User: The target is the ATP synthase epsilon chain from Mycoplasma: MTEDKNRTHLKIITPEGIFYDQPVSIVTVKTSEGYIGLQKGRVPIVGSIEISPLIIGTKGQDNYMDCAIAGGLLYADKDTVTIITDAVEEKSKIDINRAANEKLKAEKALKAQKDAAEILKLKFSLQKAINRINVGNR

The starting binder is a nanobody: DVQLQASGGGSVQAGGSLRLSCVASQNISRFVGMGWYRQVPGSQRERVALILAGYIYYAGSVEGRFTISRDNAKNSIYLQMNNLKPEDSAVYYCRAYHNGQYWGQGTQVTVSS

Here is the predicted structure of the unmutated complex.
């Protein structure tokens, strides 16, 4: 049984509300340097989260969640992890068919687009859709 | 529900200064964070400065020139913008992170050469 002193407090904030607000044993996210586990006692870190899986806790624990996250801001210190993101979804709530349609739409649009700013937006949408499909199929 | 009221925008020559203010409708000491974003037409909003859980972040393009500050007694944050450049021209938005993510209305900043 994990004691509270061995947990870090995870809060995940989306535009619509608080997605998660509980003590957890670990949070696993992808940064530019690869996957990182955020636990109690962590040296403070601030950075960006890539479009990736987000794993909350350890499989088999009460507060375990397997999620797709569309990037975001990460702040962590010895006691807390704060994530601010535009989108995050738990695996079971991902509409894989819709994500597949969003992937196709982004791929088609990329073939026709020449504006650099629009290409970046479309690549983001494509990565987001691929990530949702990947997490949803786990 | 959080309402945010941004002000302080305007026109200024390159090298000049402006100070933006944002007043919240609720006690900001309870917020996870607050910050400033900016947007040029046709682009996504970009983060300029952020106070998050006591940590202060600046975009690289504004670091050393812009200063974000917070006054809990006035439920306000500020953005002091010094040595302004034409590329800083944008609509500036105040944002708050609390039980959701909230935006204020924008205030226009125009920096002329």
């Amino acid at each position: 049984m994990t004691e509270d002193k061995n947990r870090t407090h995870l809060k995940i904030i989306t535009p619509e509300g608080i997605f998660y607000d509980q003590p957890v044993s670990i949070v696993t996210v992808k940064t530019s340097e690869g996957y990182i586990g955020l636990q109690k006692g962590r040296v403070p870190i601030v950075g960006s989260i890539e479009i990736s899986p987000l794993i909350i806790g350890t499989k088999g624990q009460d507060n375990y969640m397997d999620c797709a996250i569309a990037g975001g801001l990460l702040y962590a210190d010895k006691d807390t992890v704060t994530i601010i993101t535009d989108a995050v979804e738990e695996k079971s709530k991902i509409d894989i068919n819709r994500a597949a349609n969003e992937k196709l739409k982004a791929e088609k649009a990329l073939k026709a687009q020449k504006d650099a700013a629009e290409i970046l937006k479309l690549k983001f949408s494509l990565q987001k859709a691929i990530n949702r499909i990947n997490v949803g199929n786990r | 529900d959080v309402q945010l009221q941004a002000s302080g925008g305007g026109s200024v020559q390159a090298g000049g200064s402006l100070r933006l203010s944002c007043v919240a409708s609720q006690n900001i000491s309870r917020f996870v964070g607050m910050g400033w974003y900016r947007q040029v037409p046709g682009s996504q909003r970009e983060r300029v400065a952020l106070i998050l859980a006591g940590y202060i972040y600046y975009a690289g393009s504004v670091e050393g020139r812009f200063t974000i500050s917070r006054d809990n007694a006035k439920n306000s944050i500020y953005l002091q913008m010094n040595n302004l450049k034409p590329e800083d021209s944008a609509v500036y938005y105040c944002r708050a992170y609390h039980n959701g993510q909230y935006w204020g209305q924008g205030t226009q900043v125009t920096v002329s050469s």

Where do they meet?

Reply: Mostly on the target's strands, which present Ile13, Thr14, Val46, Leu73, Tyr75, Ile84 and Thr85, with Pro15 and Asp86 in loops and Lys121 in a helix. The binder's CDR2 lies against Val46 and Tyr75, while CDR3 reaches Ile84 and the stretch from Ile13 to Pro15. Numbering is sequential along each chain, not by an antibody scheme. Every structure and binding outcome here is computed, with nothing measured.

User: The first trial is A53K. The binder's Ala53, in CDR2, rests against the target's Tyr75. What happens?

Reply: Predicted binding is greatly improved, and the substitution is kept. Lys53 also contacts Tyr75. Its long chain may cover more of the ring, and its positive charge could suit the aromatic face.

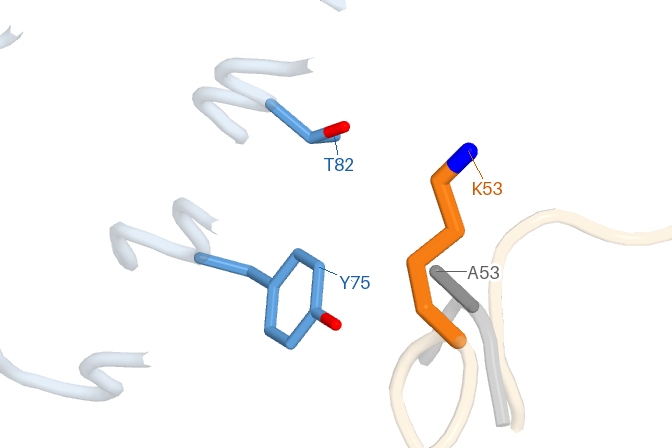
A53K near the target's Tyr75 and Thr82, with the old side chain gray, the new one orange and target residues blue. In every panel, a dashed line is a polar contact in that particular model; a bond that most other predictions lack is treated as absent in the text.

User: What about Y55D/G100E? The binder's Tyr55 lies against Val46 and Tyr75, and Gly100, in CDR3, grazes Ile13, Thr14, Pro15 and Gly17.

Reply: The pair scores far below the best design so far and is dropped. The variant cannot be placed reliably, so its contacts are unknown. Either new carboxylate could be costly beside these uncharged residues, but this trial cannot separate them.

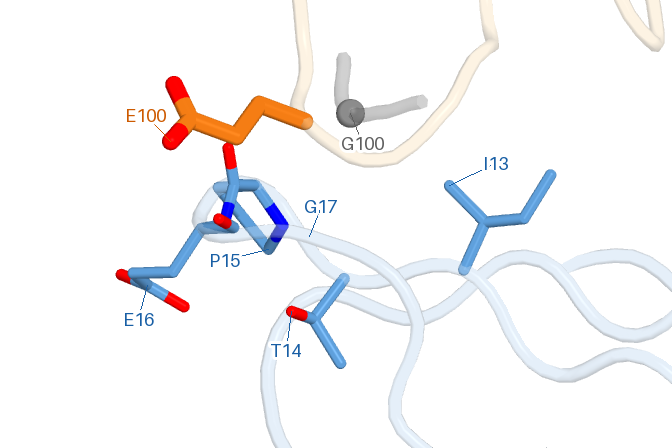
G100E, with the variant laid onto the earlier design's pose, beside the target's Ile13 to Gly17.

User: In CDR3, Tyr97 touches the target's Ile84. How does Y97W fare?

Reply: It is predicted to be deleterious, so tyrosine stays. Trp97 still meets Ile84, and the binder's Leu50 gains contact with Leu73. The contacts don't explain the decline, though the larger ring may fit awkwardly.

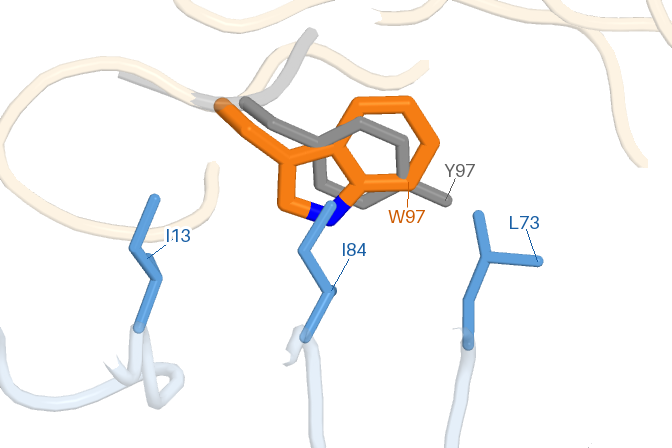
Y97W with the target's Ile13, Leu73 and Ile84.

User: And Y57L, where CDR2's Tyr57 has no consistent contact with the target?

Reply: This is a better predicted binder and becomes the best design so far. Leu57 settles against Val46, probably adding a useful hydrophobic contact.

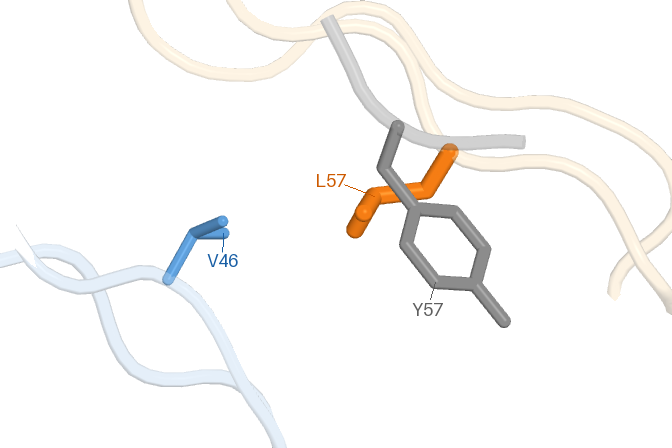
Y57L beside the target's Val46.

User: Next is Y55V/H98Y. Tyr55 now leans on Tyr75, and His98, in CDR3, only brushes Ile13.

Reply: Predicted binding is improved, and both substitutions carry forward. Val55 contacts Val46, while Tyr98 stays at the fringe of Ile13. A compact nonpolar residue may suit position 55, but neither change can be credited alone.

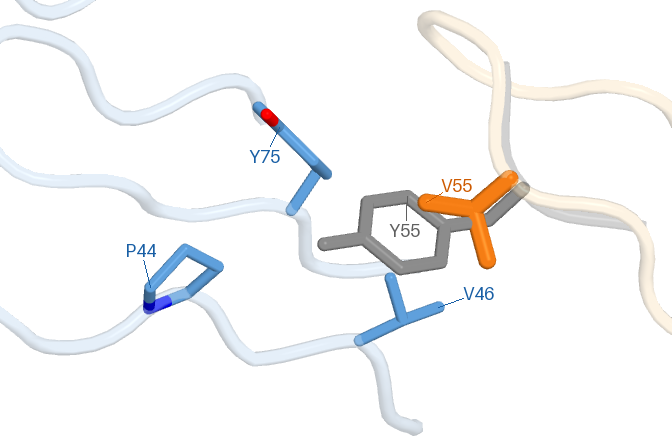
Y55V among the target's Pro44, Val46 and Tyr75.

User: Leu50, in CDR2, makes glancing contact with the target's Leu73. What does L50F do?

Reply: It scores below the best design so far and is set aside. Phe50 has no lasting target contact, perhaps because a rigid ring fits this spot less well than leucine.

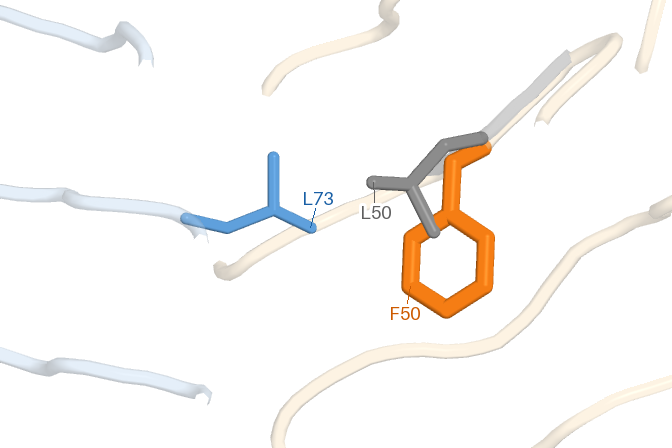
L50F near the target's Leu73.

User: What about K53G, at the lysine lying against Tyr75?

Reply: Predicted binding is reduced, so lysine remains. Gly53 hardly reaches Tyr75, although the binder's Val32 picks up Thr82. Removing the side chain likely leaves the ring uncovered.

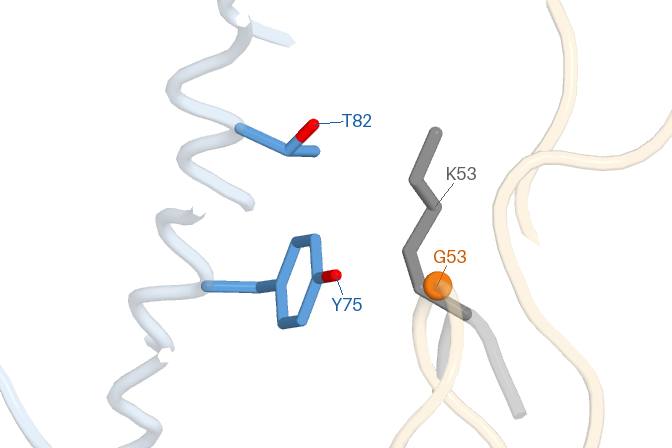
K53G with the target's Tyr75 and Thr82.

User: And L50Y, replacing the leucine that skims Leu73?

Reply: The variant is a poorer predicted binder, and Leu50 stays. Yet Tyr50 sits against Leu73, and the binder's Arg95 gains a salt bridge with Asp86. These gains don't account for the result. With phenylalanine also falling short, aromatic bulk seems unwelcome here.

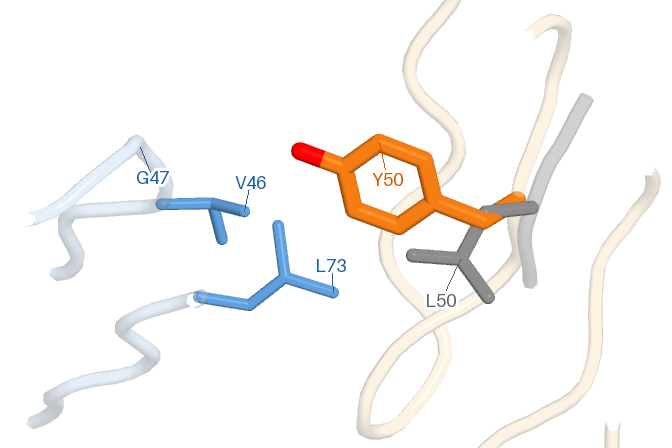
L50Y beside the target's Val46, Gly47 and Leu73.

User: Tyr97 now contacts both Leu73 and Ile84. How does Y97F compare?

Reply: It is predicted to be beneficial and is adopted. Phe97 keeps both partners. Losing the hydroxyl may spare the cost of burying a polar group against these hydrophobic side chains, without adding tryptophan's bulk.

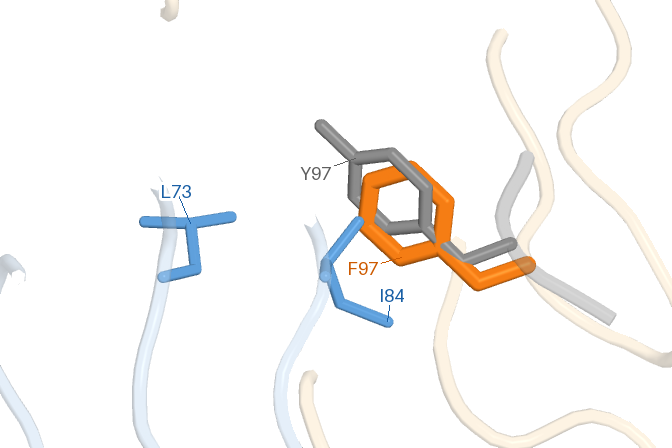
Y97F against the target's Leu73 and Ile84.

User: CDR3's Arg95 only just reaches the target's Asp86. What follows from R95D?

Reply: Predicted binding is sharply reduced, and arginine is retained. Asp95 makes no stable target contact. Elsewhere, Phe97 loses Leu73, and Gln101 loses both Thr14 and its hydrogen bond to the Ile13 backbone. Repulsion from Asp86 could be displacing the loop.

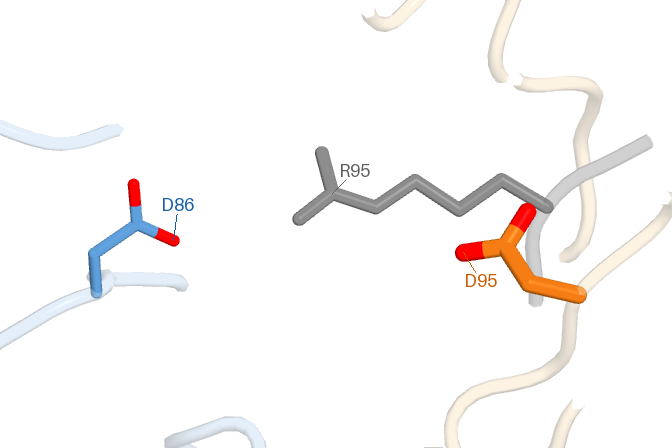
R95D near the target's Asp86.

User: What about L57M, at the leucine resting on Val46?

Reply: Predicted binding is essentially unchanged, so leucine stays. Met57 also meets Val46, suggesting that either nonpolar side chain serves.

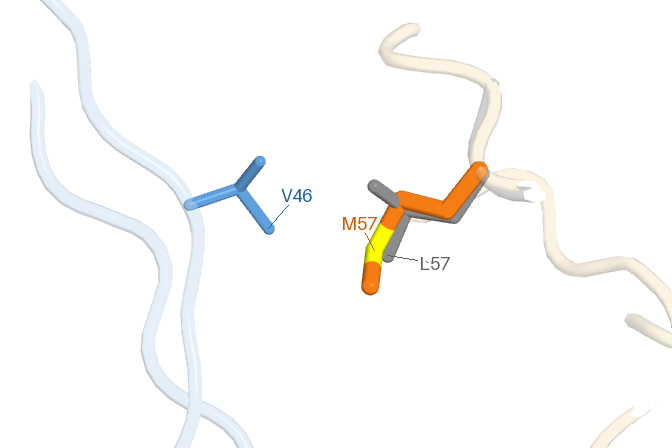
L57M beside the target's Val46.

User: Gln101, in CDR3, hydrogen-bonds to the backbone of Ile13 and Thr85 and touches Thr14, Pro15 and Ile84. How does Q101W do?

Reply: It scores below the best design so far and is not kept. Trp101 retains the Ile13 bond and contacts Thr14, Pro15, Ile84, Thr85 and Asp86, but the Thr85 bond disappears and Phe97 loses Leu73. Glutamine's amide can both donate and accept hydrogen bonds, which probably matters more here than a broad ring.

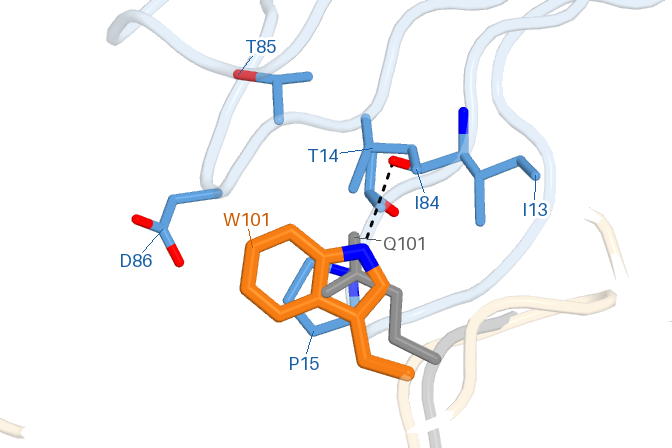
Q101W among the target's Ile13, Thr14, Pro15, Ile84, Thr85 and Asp86.

User: And G100E alone? Gly100 still lightly touches Ile13, Thr14, Pro15 and Gly17.

Reply: It is predicted to be strongly deleterious, so glycine stays. Glu100 grazes the same residues plus the target's Glu16. Like charges may repel, or the loop may need glycine's small size and flexibility. This could explain the earlier Y55D/G100E result, leaving Y55D's own effect unknown.

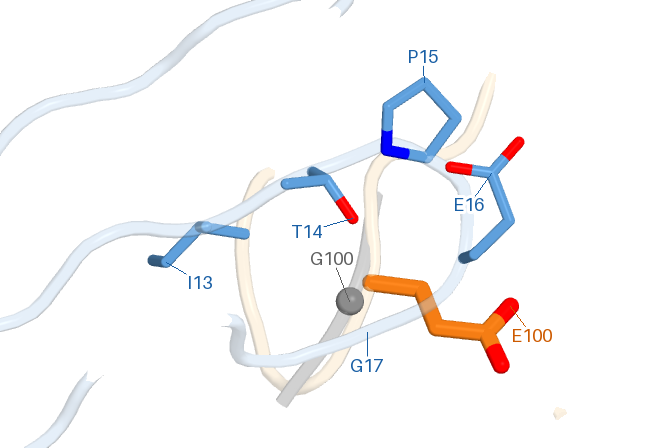
G100E beside the target's Ile13, Thr14, Pro15, Glu16 and Gly17.

User: What does K53F do to the lysine's position against Tyr75?

Reply: It gives a poorer predicted binder and is discarded. Phe53 contacts Tyr75 and Thr82, but the binder's Val55 loses a contact it has with Tyr75 in the best design so far. Since lysine outscores alanine, glycine and phenylalanine, flexible reach or positive charge may be what counts.

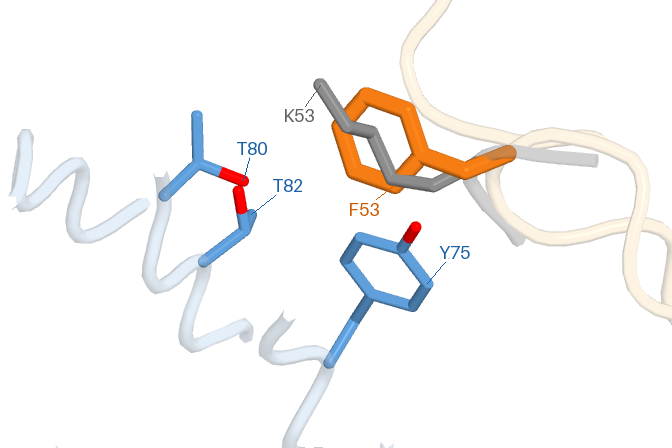
K53F with the target's Tyr75, Thr80 and Thr82.

User: Asn99, in CDR3, just skirts the target's Gly17 and Ile18. What about N99G?

Reply: It scores far below the best design so far, so asparagine remains. Gly99 has the same faint contacts, but Phe97 loses Leu73. Asparagine may help hold CDR3 in shape, whereas consecutive glycines could loosen it.

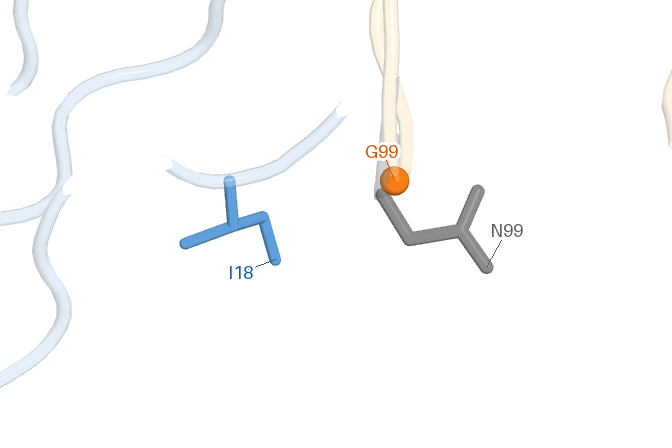
N99G near the target's Ile18.

User: Which design is best overall?

Reply: The one carrying A53K/Y55V/Y57L/Y97F/H98Y, whose predicted binding is greatly improved over the start, with a confidently modelled interface: DVQLQASGGGSVQAGGSLRLSCVASQNISRFVGMGWYRQVPGSQRERVALILKGVILYAGSVEGRFTISRDNAKNSIYLQMNNLKPEDSAVYYCRAFYNGQYWGQGTQVTVSS

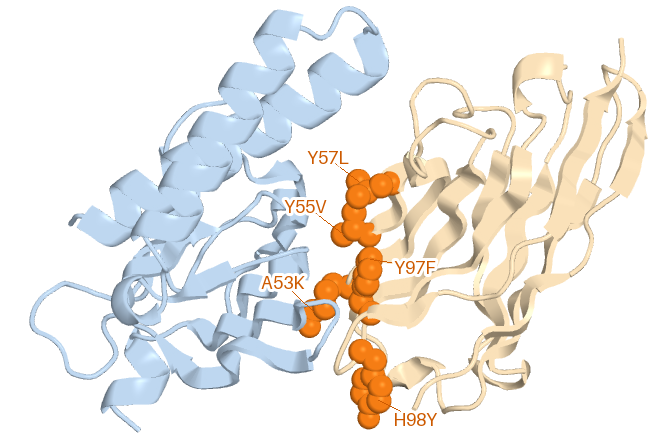
The whole final complex, with the target pale blue, the binder pale orange and side chains that differ from the start as orange spheres.

User: What does this target want from a binder?

Reply: The predictions favor well-fitted nonpolar contacts alongside hydrogen bonds to its backbone. In CDR2, Leu52, Lys53 and Val55 cover the target's Tyr75, with the long, charged lysine preferred at 53, while leucine or methionine at 57 meets Val46. In CDR3, phenylalanine at 97 suits Leu73 and Ile84, and glutamine at 101 bonds to Ile13 and Thr85. The binder's Val32 and Gln44 also contact Ile13 and Lys121, though neither is varied.

The predictions also favor keeping Arg95, Asn99 and Gly100, despite their light contacts. They disfavor acidic residues at 95 and 100, near the target's Asp86 and Glu16, as well as glycine at 53 or 99, phenylalanine at 50 or 53, tyrosine at 50, and tryptophan at 97 or 101.